# Fitting a nanobody to a tryptophan-rich SH3 surface

One tryptophan stands out on this target, a ligand-binding SH3 protein from an Acidobacteriota bacterium. It sits on a strand amid other aromatic residues, and the starting nanobody's CDR3 loop hydrogen-bonds to it backbone to backbone. All structures and binding outcomes here are computed predictions, not measurements.

Target: MQTPHRKVRIKLEHRIEYPDPIRVEAGERVNVGREDADSPGWKWCKAADGREGWVPVELLSGEGAEATVLQDYSARELEVRPGEEVIVEEARHDWLLVRNGEGKRGWIPAWNTEPL

Starting nanobody: QVQLVESGGGLVQPGGSLRLSCAASGIDIRIYIVGWYRQAPGKQRELVARSLWEDSTNYADSVKGRFTISRDNDKSTVYLQMNSLKPEDTAVYYCNIKRFSLSVEIPDESWGQGTQVTVSS

Here is the predicted structure of the unmutated complex.
């Protein structure tokens, strides 16, 4: 991995409403559902353990009602408040996977952030 | 508890202009996806314009170059400026807000009551 970890500042609060979304490991099969017209690049998936959540389409191998997950993935979001600085680990379809100063990881909307 | 109140509709001649407003009392619209939809008699409701964040907007092909969505965050108000109106723009126009979350399949949406736009000579 050659991409430097960059920091961003939180400008808009993000709160978590549902704390137990889909979590899967590479090689797991999932049921694949619908897309959201307002948020392209995500598909609603259900894991064998019953957890559900939006998964980036590029992490799903195959077409149709089932797919194999190509890498470990969790739809866990992170609560953040304005003024916090976080380290960006991934960016997918207008969402950022970030790590805060306490070492916690989760997704936040990119539009809640601004460059340093 | 969110109330969306549209205004600014009416009867206008082809080629005319209207500005629709949507007052979103009691919320901070900066954290929402906001949009305008329309529904003509006998047709399904269709997207007209959507603002995902300050600089990210989408428009239906039929309105590109003629309509502009905007926000006034201080007034919690969303606007739709409609120029060069055509008879095919005749519809009830609805304001919509919603917030996308990775853990919720169907986001909670709020809709206004709608405002009629009629383009007729």
């Amino acid at each position: 991995m050659q991409t430097p970890h960059r920091k961003v500042r939180i400008k808009l609060e993000h709160r978590i409403e549902y704390p137990d979304p889909i979590r899967v490991e590479a090689g797991e099969r999932v049921n694949v559902g619908r897309e959201d017209a307002d948020s392209p690049g995500w598909k609603w998936c259900k894991a064998a353990d019953g957890r559900e959540g939006w998964v980036p389409v590029e992490l799903l191998s195959g077409e149709g009602a089932e797919a194999t997950v190509l890498q470990d993935y969790s739809a866990r979001e992170l609560e953040v408040r304005p003024g916090e600085e976080v380290i960006v680990e991934e960016a997918r379809h207008d969402w950022l996977l970030v790590r805060n100063g306490e070492g916690k990881r989760g997704w936040i909307p990119a539009w809640n952030t601004e460059p340093l | 508890q969110v109330q969306l109140v549209e205004s600014g509709g009416g009867l206008v001649q082809p080629g005319g202009s209207l500005r629709l407003s949507c007052a979103a009392s009691g919320i901070d619209i900066r954290i929402y996806i906001v949009g305008w939809y329309r529904q003509a008699p006998g047709k399904q409701r269709e997207l007209v314009a959507r603002s995902l964040w300050e600089d990210s907007t989408n428009y239906a092909d039929s309105v590109k170059g003629r309509f502009t969505i905007s926000r006034d965050n201080d007034k919690s108000t969303v606007y739709l400026q409609m120029n060069s109106l055509k008879p095919e723009d005749t519809a009830v126009y609805y304001c919509n807000i919603k917030r996308f979350s990775l853990s919720v399949e169907i986001p909670d949406e709020s809709w206004g009551q709608g405002t009629q736009v009629t383009v007729s000579s």

That tryptophan is target W54. Numbering runs sequentially along each chain, without an antibody scheme. Mutations are always in the nanobody, and each mutant is built on and compared with the current lead, initially the starting design.

## CDR3 beside target Y18

Q: Nanobody S103 touches target Y18 and P21, and V104's backbone bonds to target W54. What does S103T/V104P do?

A: The prediction is essentially unchanged, so the lead stays. Both new residues touch target Y18, but the P21 contact and hydrogen bonds from nanobody S101 and E105 disappear. Gains and losses may cancel.

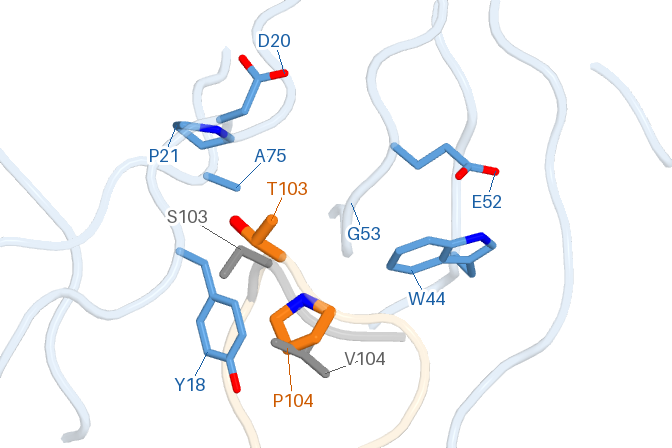
S103T/V104P near target Y18 and P21, with old side chains gray, new ones orange and target residues blue. Each close-up shows one of several predicted models, with close polar atoms joined by dashes; the description keeps to bonds found in a majority of the models.

Q: What about S103M/I106K, changing that same serine and an isoleucine that grazes target R34?

A: This mutant is predicted to bind more tightly and becomes the lead. M103 keeps target Y18 and P21 and adds I16, R76 and E77, while K106 remains peripheral. Methionine's long, flexible chain probably fills space that serine leaves empty.

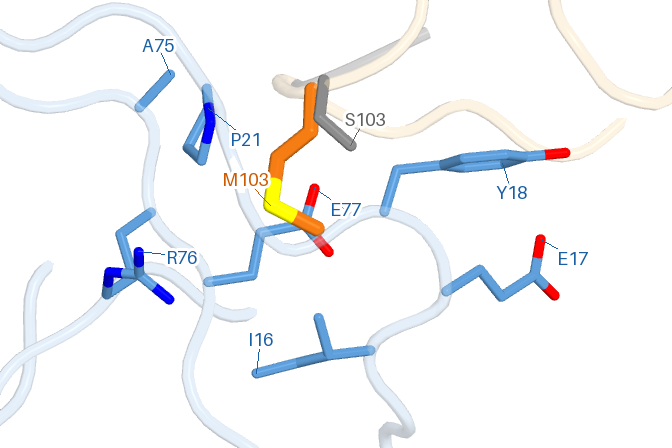
S103M among target I16, Y18, P21, R76 and E77.

## Around target W111 and D38

Q: In CDR2, W53 lies against target W111, while S56 has no lasting contact. How does W53S/S56W fare?

A: It comes out ahead in the prediction and is carried forward. W56 covers target D94, A110 and W111, and S53 hydrogen-bonds to target K11 and the W111 backbone. The relocated aromatic ring plausibly buries more surface.

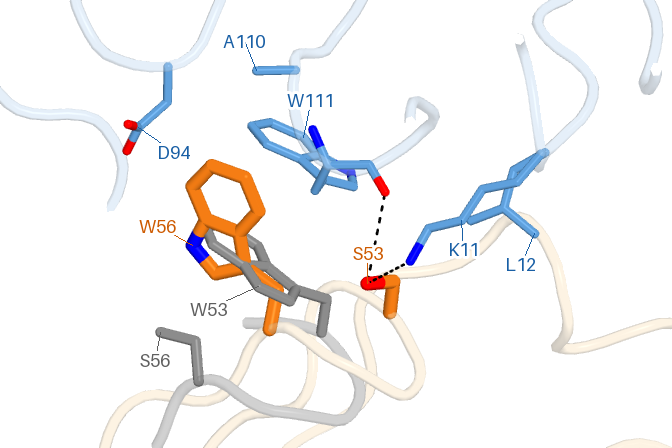
W53S/S56W beside target K11, D94, A110 and W111.

Q: What follows from W56F/S101N, which replaces that new tryptophan and a serine bonded to target E77?

A: The mutant ranks worse. N101 preserves the hydrogen bond, but F56 reaches only target W111, suggesting that the smaller ring covers too little.

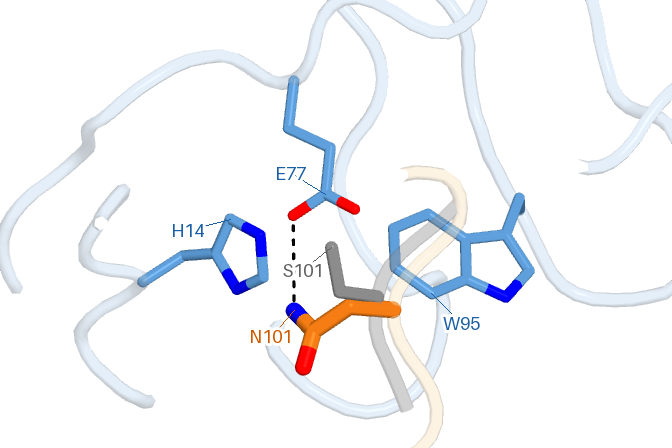
S101N near target H14, E77 and W95.

Q: Nanobody I31 brushes target E13, R50 bonds to the D38 backbone, and F100 touches D38 and S39. Nanobody E105 meets target W44 and forms a salt bridge with R34. What happens with I31L/R50K/F100D/E105P?

A: Predicted binding is much weaker. L31 and K50 behave like their predecessors, and D100 shifts to target W111. P105 loses both the salt bridge and a backbone bond to target R34, a plausible cost since proline has neither a charge nor a backbone NH.

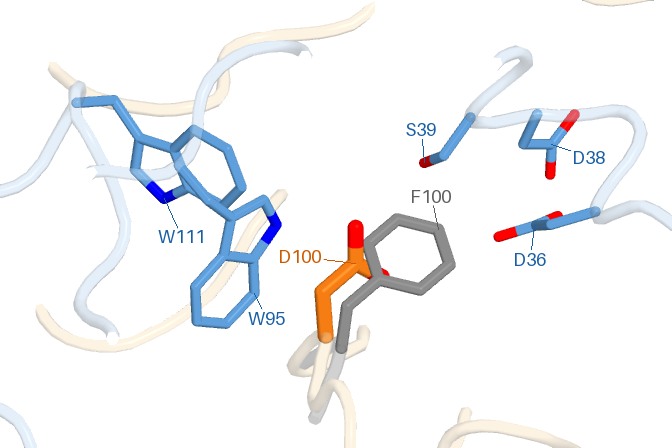
F100D near target D38, S39 and W111.

Q: Next is I31L/I33Y/D55M/R99K. Besides I31's light contact, I33 touches target W111, D55 pairs with target K11, and R99 bonds to the backbone of target R15. What is the result?

A: It scores far below the lead. L31 and Y33 contact target E13 and W111 respectively, but M55 and K99 only skim their partners. The lost polar bonds may outweigh those gained elsewhere.

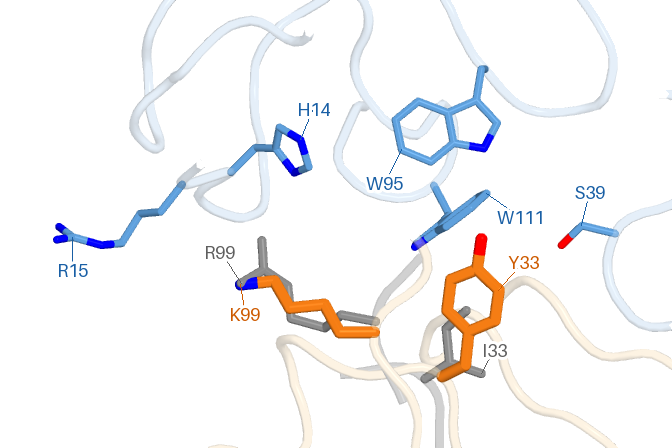
I33Y/R99K near target R15 and W111.

Q: I33M/R50K/W56M/S101H alters two residues against target W111, plus those bonded to target D38 and E77. Where does it land?

A: Far behind in the prediction. K50 and H101 retain the hydrogen bonds, and H101 adds target Y18. However, M33 loses contact and M56 keeps only target W111, so thinner coverage of that helical patch is a likely cause.

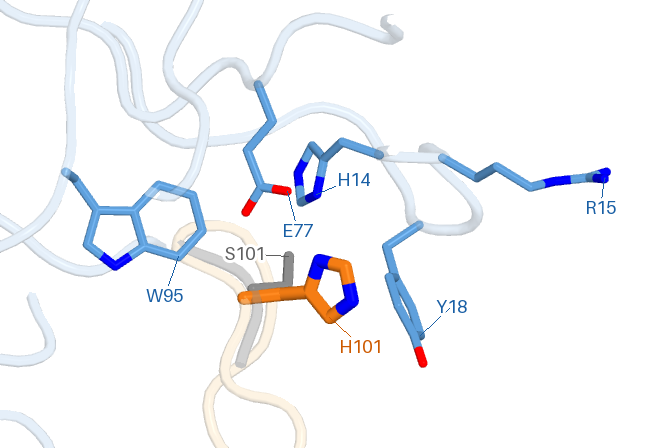
S101H beside target Y18 and E77.

Q: How does R50F/E105D compare, given R50's bond to target D38 and E105's salt bridge to target R34?

A: It underperforms badly in silico. F50 finds no stable partner, and D105 keeps the backbone bond but loses the salt bridge. Aspartate has the same charge as glutamate but may be too short here.

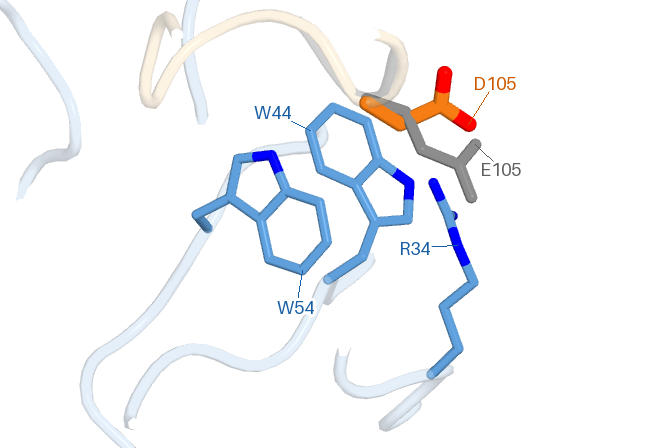
E105D with target R34, W44 and W54.

Q: Nanobody Y32 has no lasting contact, I33 touches target W111, R99 bonds to target R15, and F100 rests on target D38 and S39. What does Y32K/I33V/R99E/F100M bring?

A: It outperforms the lead in silico and replaces it. M100 joins V33 against target W111, while K32 and E99 make no persistent contact. Nanobody L47 now reaches target D38, and R50 bonds to target S39. Repacking around these residues may explain the gain, though no single mutation can be credited.

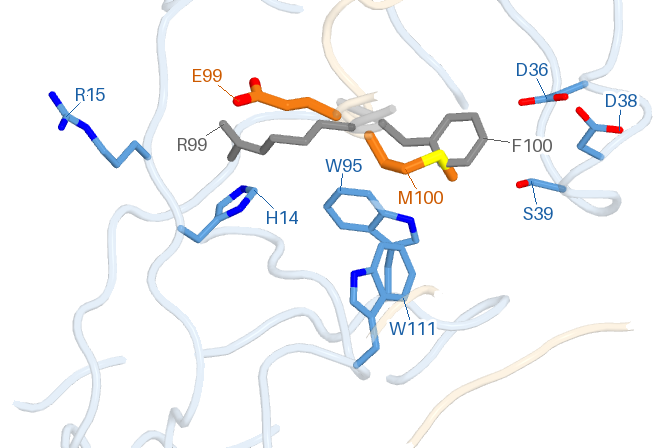
F100M/R99E near target R15, D38, S39 and W111.

## The aromatic pocket and its rim

Q: Nanobody L102 nestles among target W42, W54, W95 and W107, with backbone bonds to W54 and E77. R50 bonds to target D38 and S39. What comes of R50H/L102T?

A: The mutant ranks much worse. T102 leaves the pocket for target Y18, and H50 hardly reaches target D38. Threonine is probably too small and polar for this aromatic cavity.

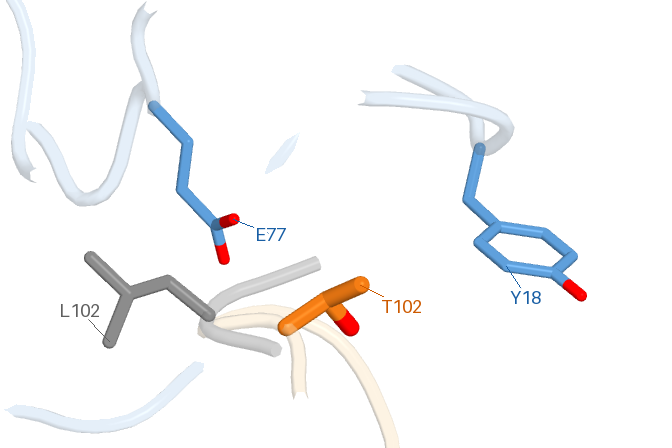
L102T near target Y18 and E77, with the old binder superimposed on the new pose.

Q: And L102E/E105I, replacing the pocket leucine and the glutamate paired with target R34?

A: It falls far behind, and the prediction yields no reliable binding arrangement. New contacts cannot be read, but burying a charge among tryptophans and removing a salt bridge would both be expected to hurt.

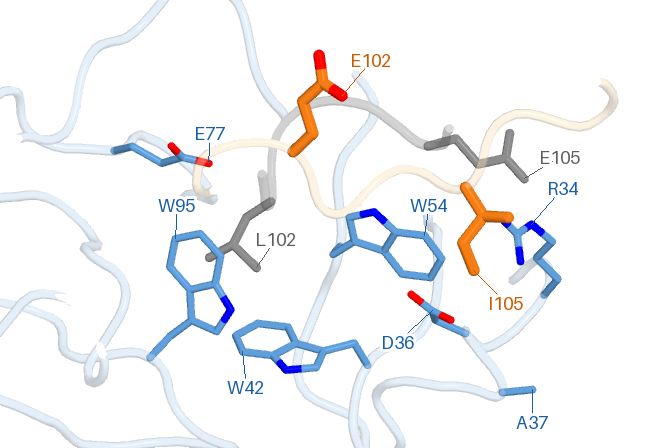
L102E/E105I superimposed on the earlier design's pose, near target R34, W42, W54 and W95.

Q: Nanobody L52 touches target W111, D55 and E105 pair with target K11 and R34, and K106 grazes R34. How does L52F/D55L/E105F/K106R do?

A: It is predicted to bind far more weakly. F52 stays on target W111, F105 meets target W44 and W54, and R106 pairs with target D36. These apparently cannot make up for the salt bridges lost at 55 and 105.

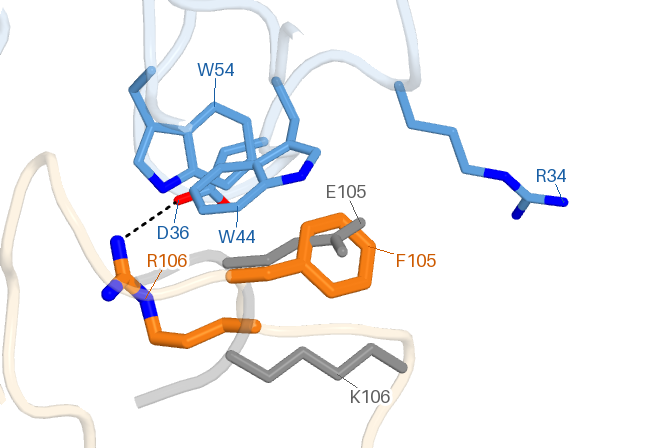
E105F/K106R near target R34, D36, W44 and W54.

## The edges of the interface

Q: R30 and K106 lightly touch target L12 and R34, W56 spans the target's D94, A110 and W111, and V104 contacts target Y18. What about R30Y/W56L/V104M/K106A?

A: This scores well below the lead. Y30 stays peripheral, A106 makes no contact, and M104 loses target Y18. L56 merely brushes target W111, again suggesting that this position needs a broad ring.

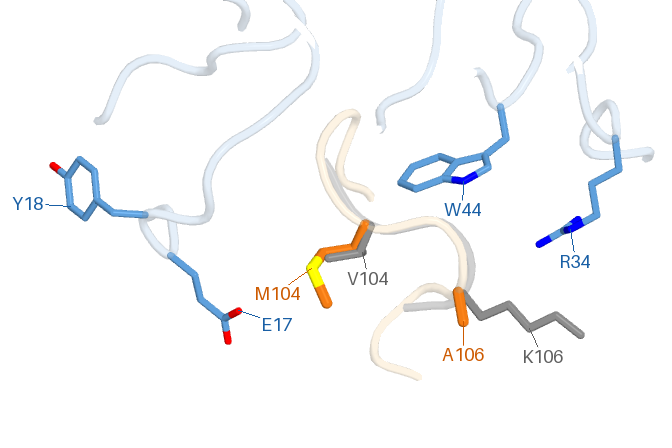
V104M/K106A near target Y18, R34 and W44.

Q: S53 now only skims target K11, L12 and W111, while M100 lies against W111. What does S53R/M100F change?

A: The mutant comes out far behind in the prediction. R53 engages target W111 and the T113 backbone, and F100 turns toward target S39 and W95. Nanobody framework residues Y37 and L47 lose target D38, which may be the cost.

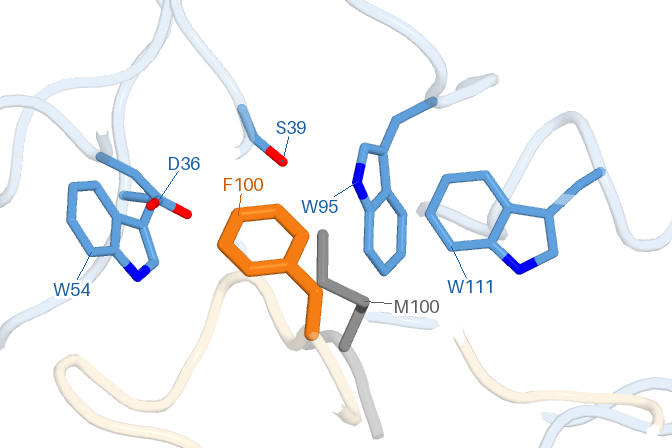
M100F near target S39, W95 and W111.

Q: L52I/K106R makes conservative swaps at residues touching target W111 and grazing target R34. What is the outcome?

A: It ranks far worse. I52 keeps target W111, but R106 presses against the like-charged target R34, and contacts with target D38 and S39 thin out. Repulsion may contribute, though the contacts don't fully explain so large a drop.

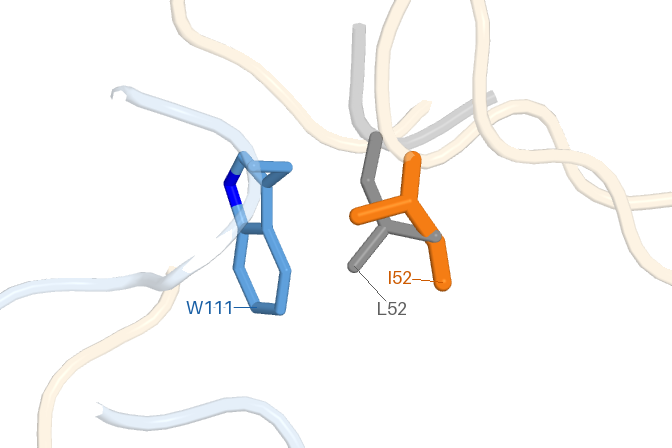
L52I beside target W111.

## Along the CDR3 tip

Q: M103 stretches across target I16, Y18, P21, R76 and E77, and E105 binds target R34. How does M103P/E105K fare?

A: Predicted binding weakens sharply. P103 retains only target P21 and E77, and K105 only target W44. Reduced packing and a reversed charge beside the arginine probably both matter.

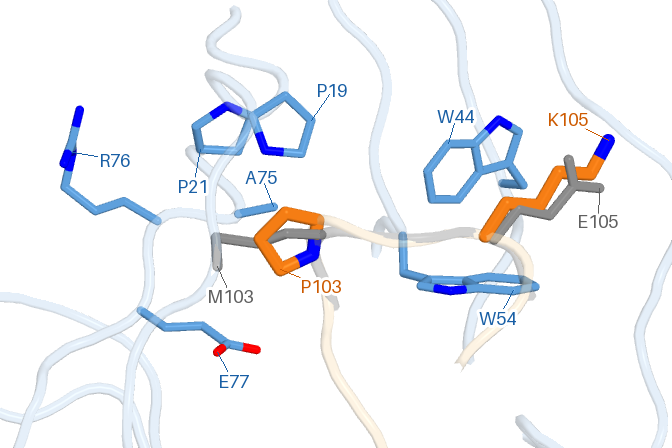
M103P/E105K near target P21, W44 and E77.

Q: S101 bonds to target E77, and L102 fills the tryptophan pocket. What happens with S101D/L102I?

A: It underperforms by a wide margin in silico. I102 keeps the pocket contacts and adds target A75, while D101 trades a hydrogen bond for a negative charge beside target E77. Repulsion is the likelier cause, although isoleucine's branching could also matter.

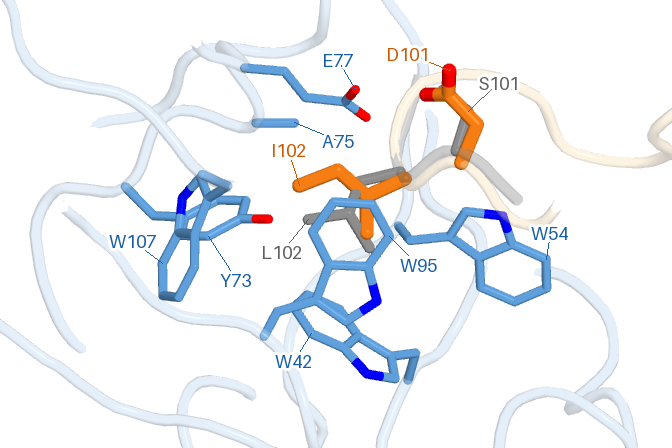
L102I/S101D near target W42, W54, E77, W95 and W107.

## What this target wants

The best design combines S103M/I106K, W53S/S56W and Y32K/I33V/R99E/F100M, and is predicted to bind far more tightly than the start, with a confidently modelled interface.

Final nanobody: QVQLVESGGGLVQPGGSLRLSCAASGIDIRIKVVGWYRQAPGKQRELVARSLSEDWTNYADSVKGRFTISRDNDKSTVYLQMNSLKPEDTAVYYCNIKEMSLMVEKPDESWGQGTQVTVSS

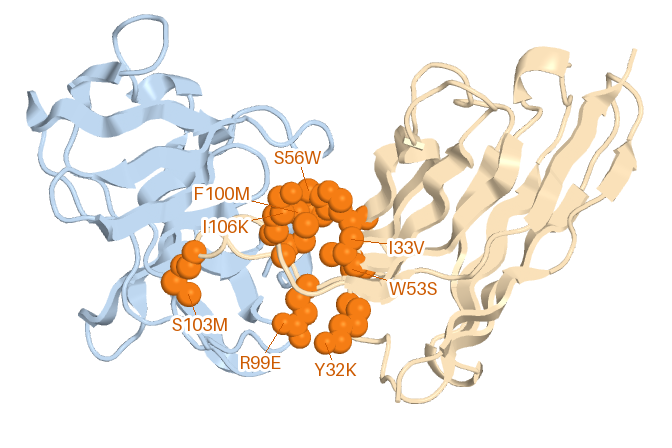
The final complex, with the target pale blue, the nanobody pale orange and side chains changed from the start as orange spheres.

Every mutant changes several positions, so individual preferences are inferences. The predictions favor a CDR3 with leucine at 102 in the pocket of target W42, W54, W95 and W107, and backbone bonds from 102 and 104 to target W54. Around it, they favor a small hydrogen-bond donor at 101 for target E77, a long hydrophobic chain at 103, and glutamate at 105 for target R34.

Target W111 is best surrounded by nonpolar side chains: nanobody V33, L52, M100 and the broad ring of W56. Nanobody D55 supplies a negative charge for target K11, while Y37, L47 and R50 hold the loop around target D38.

The predictions argue against polar or charged residues at 102, smaller side chains at 56, a negative charge at 101, and giving up the salt bridges at 55 and 105.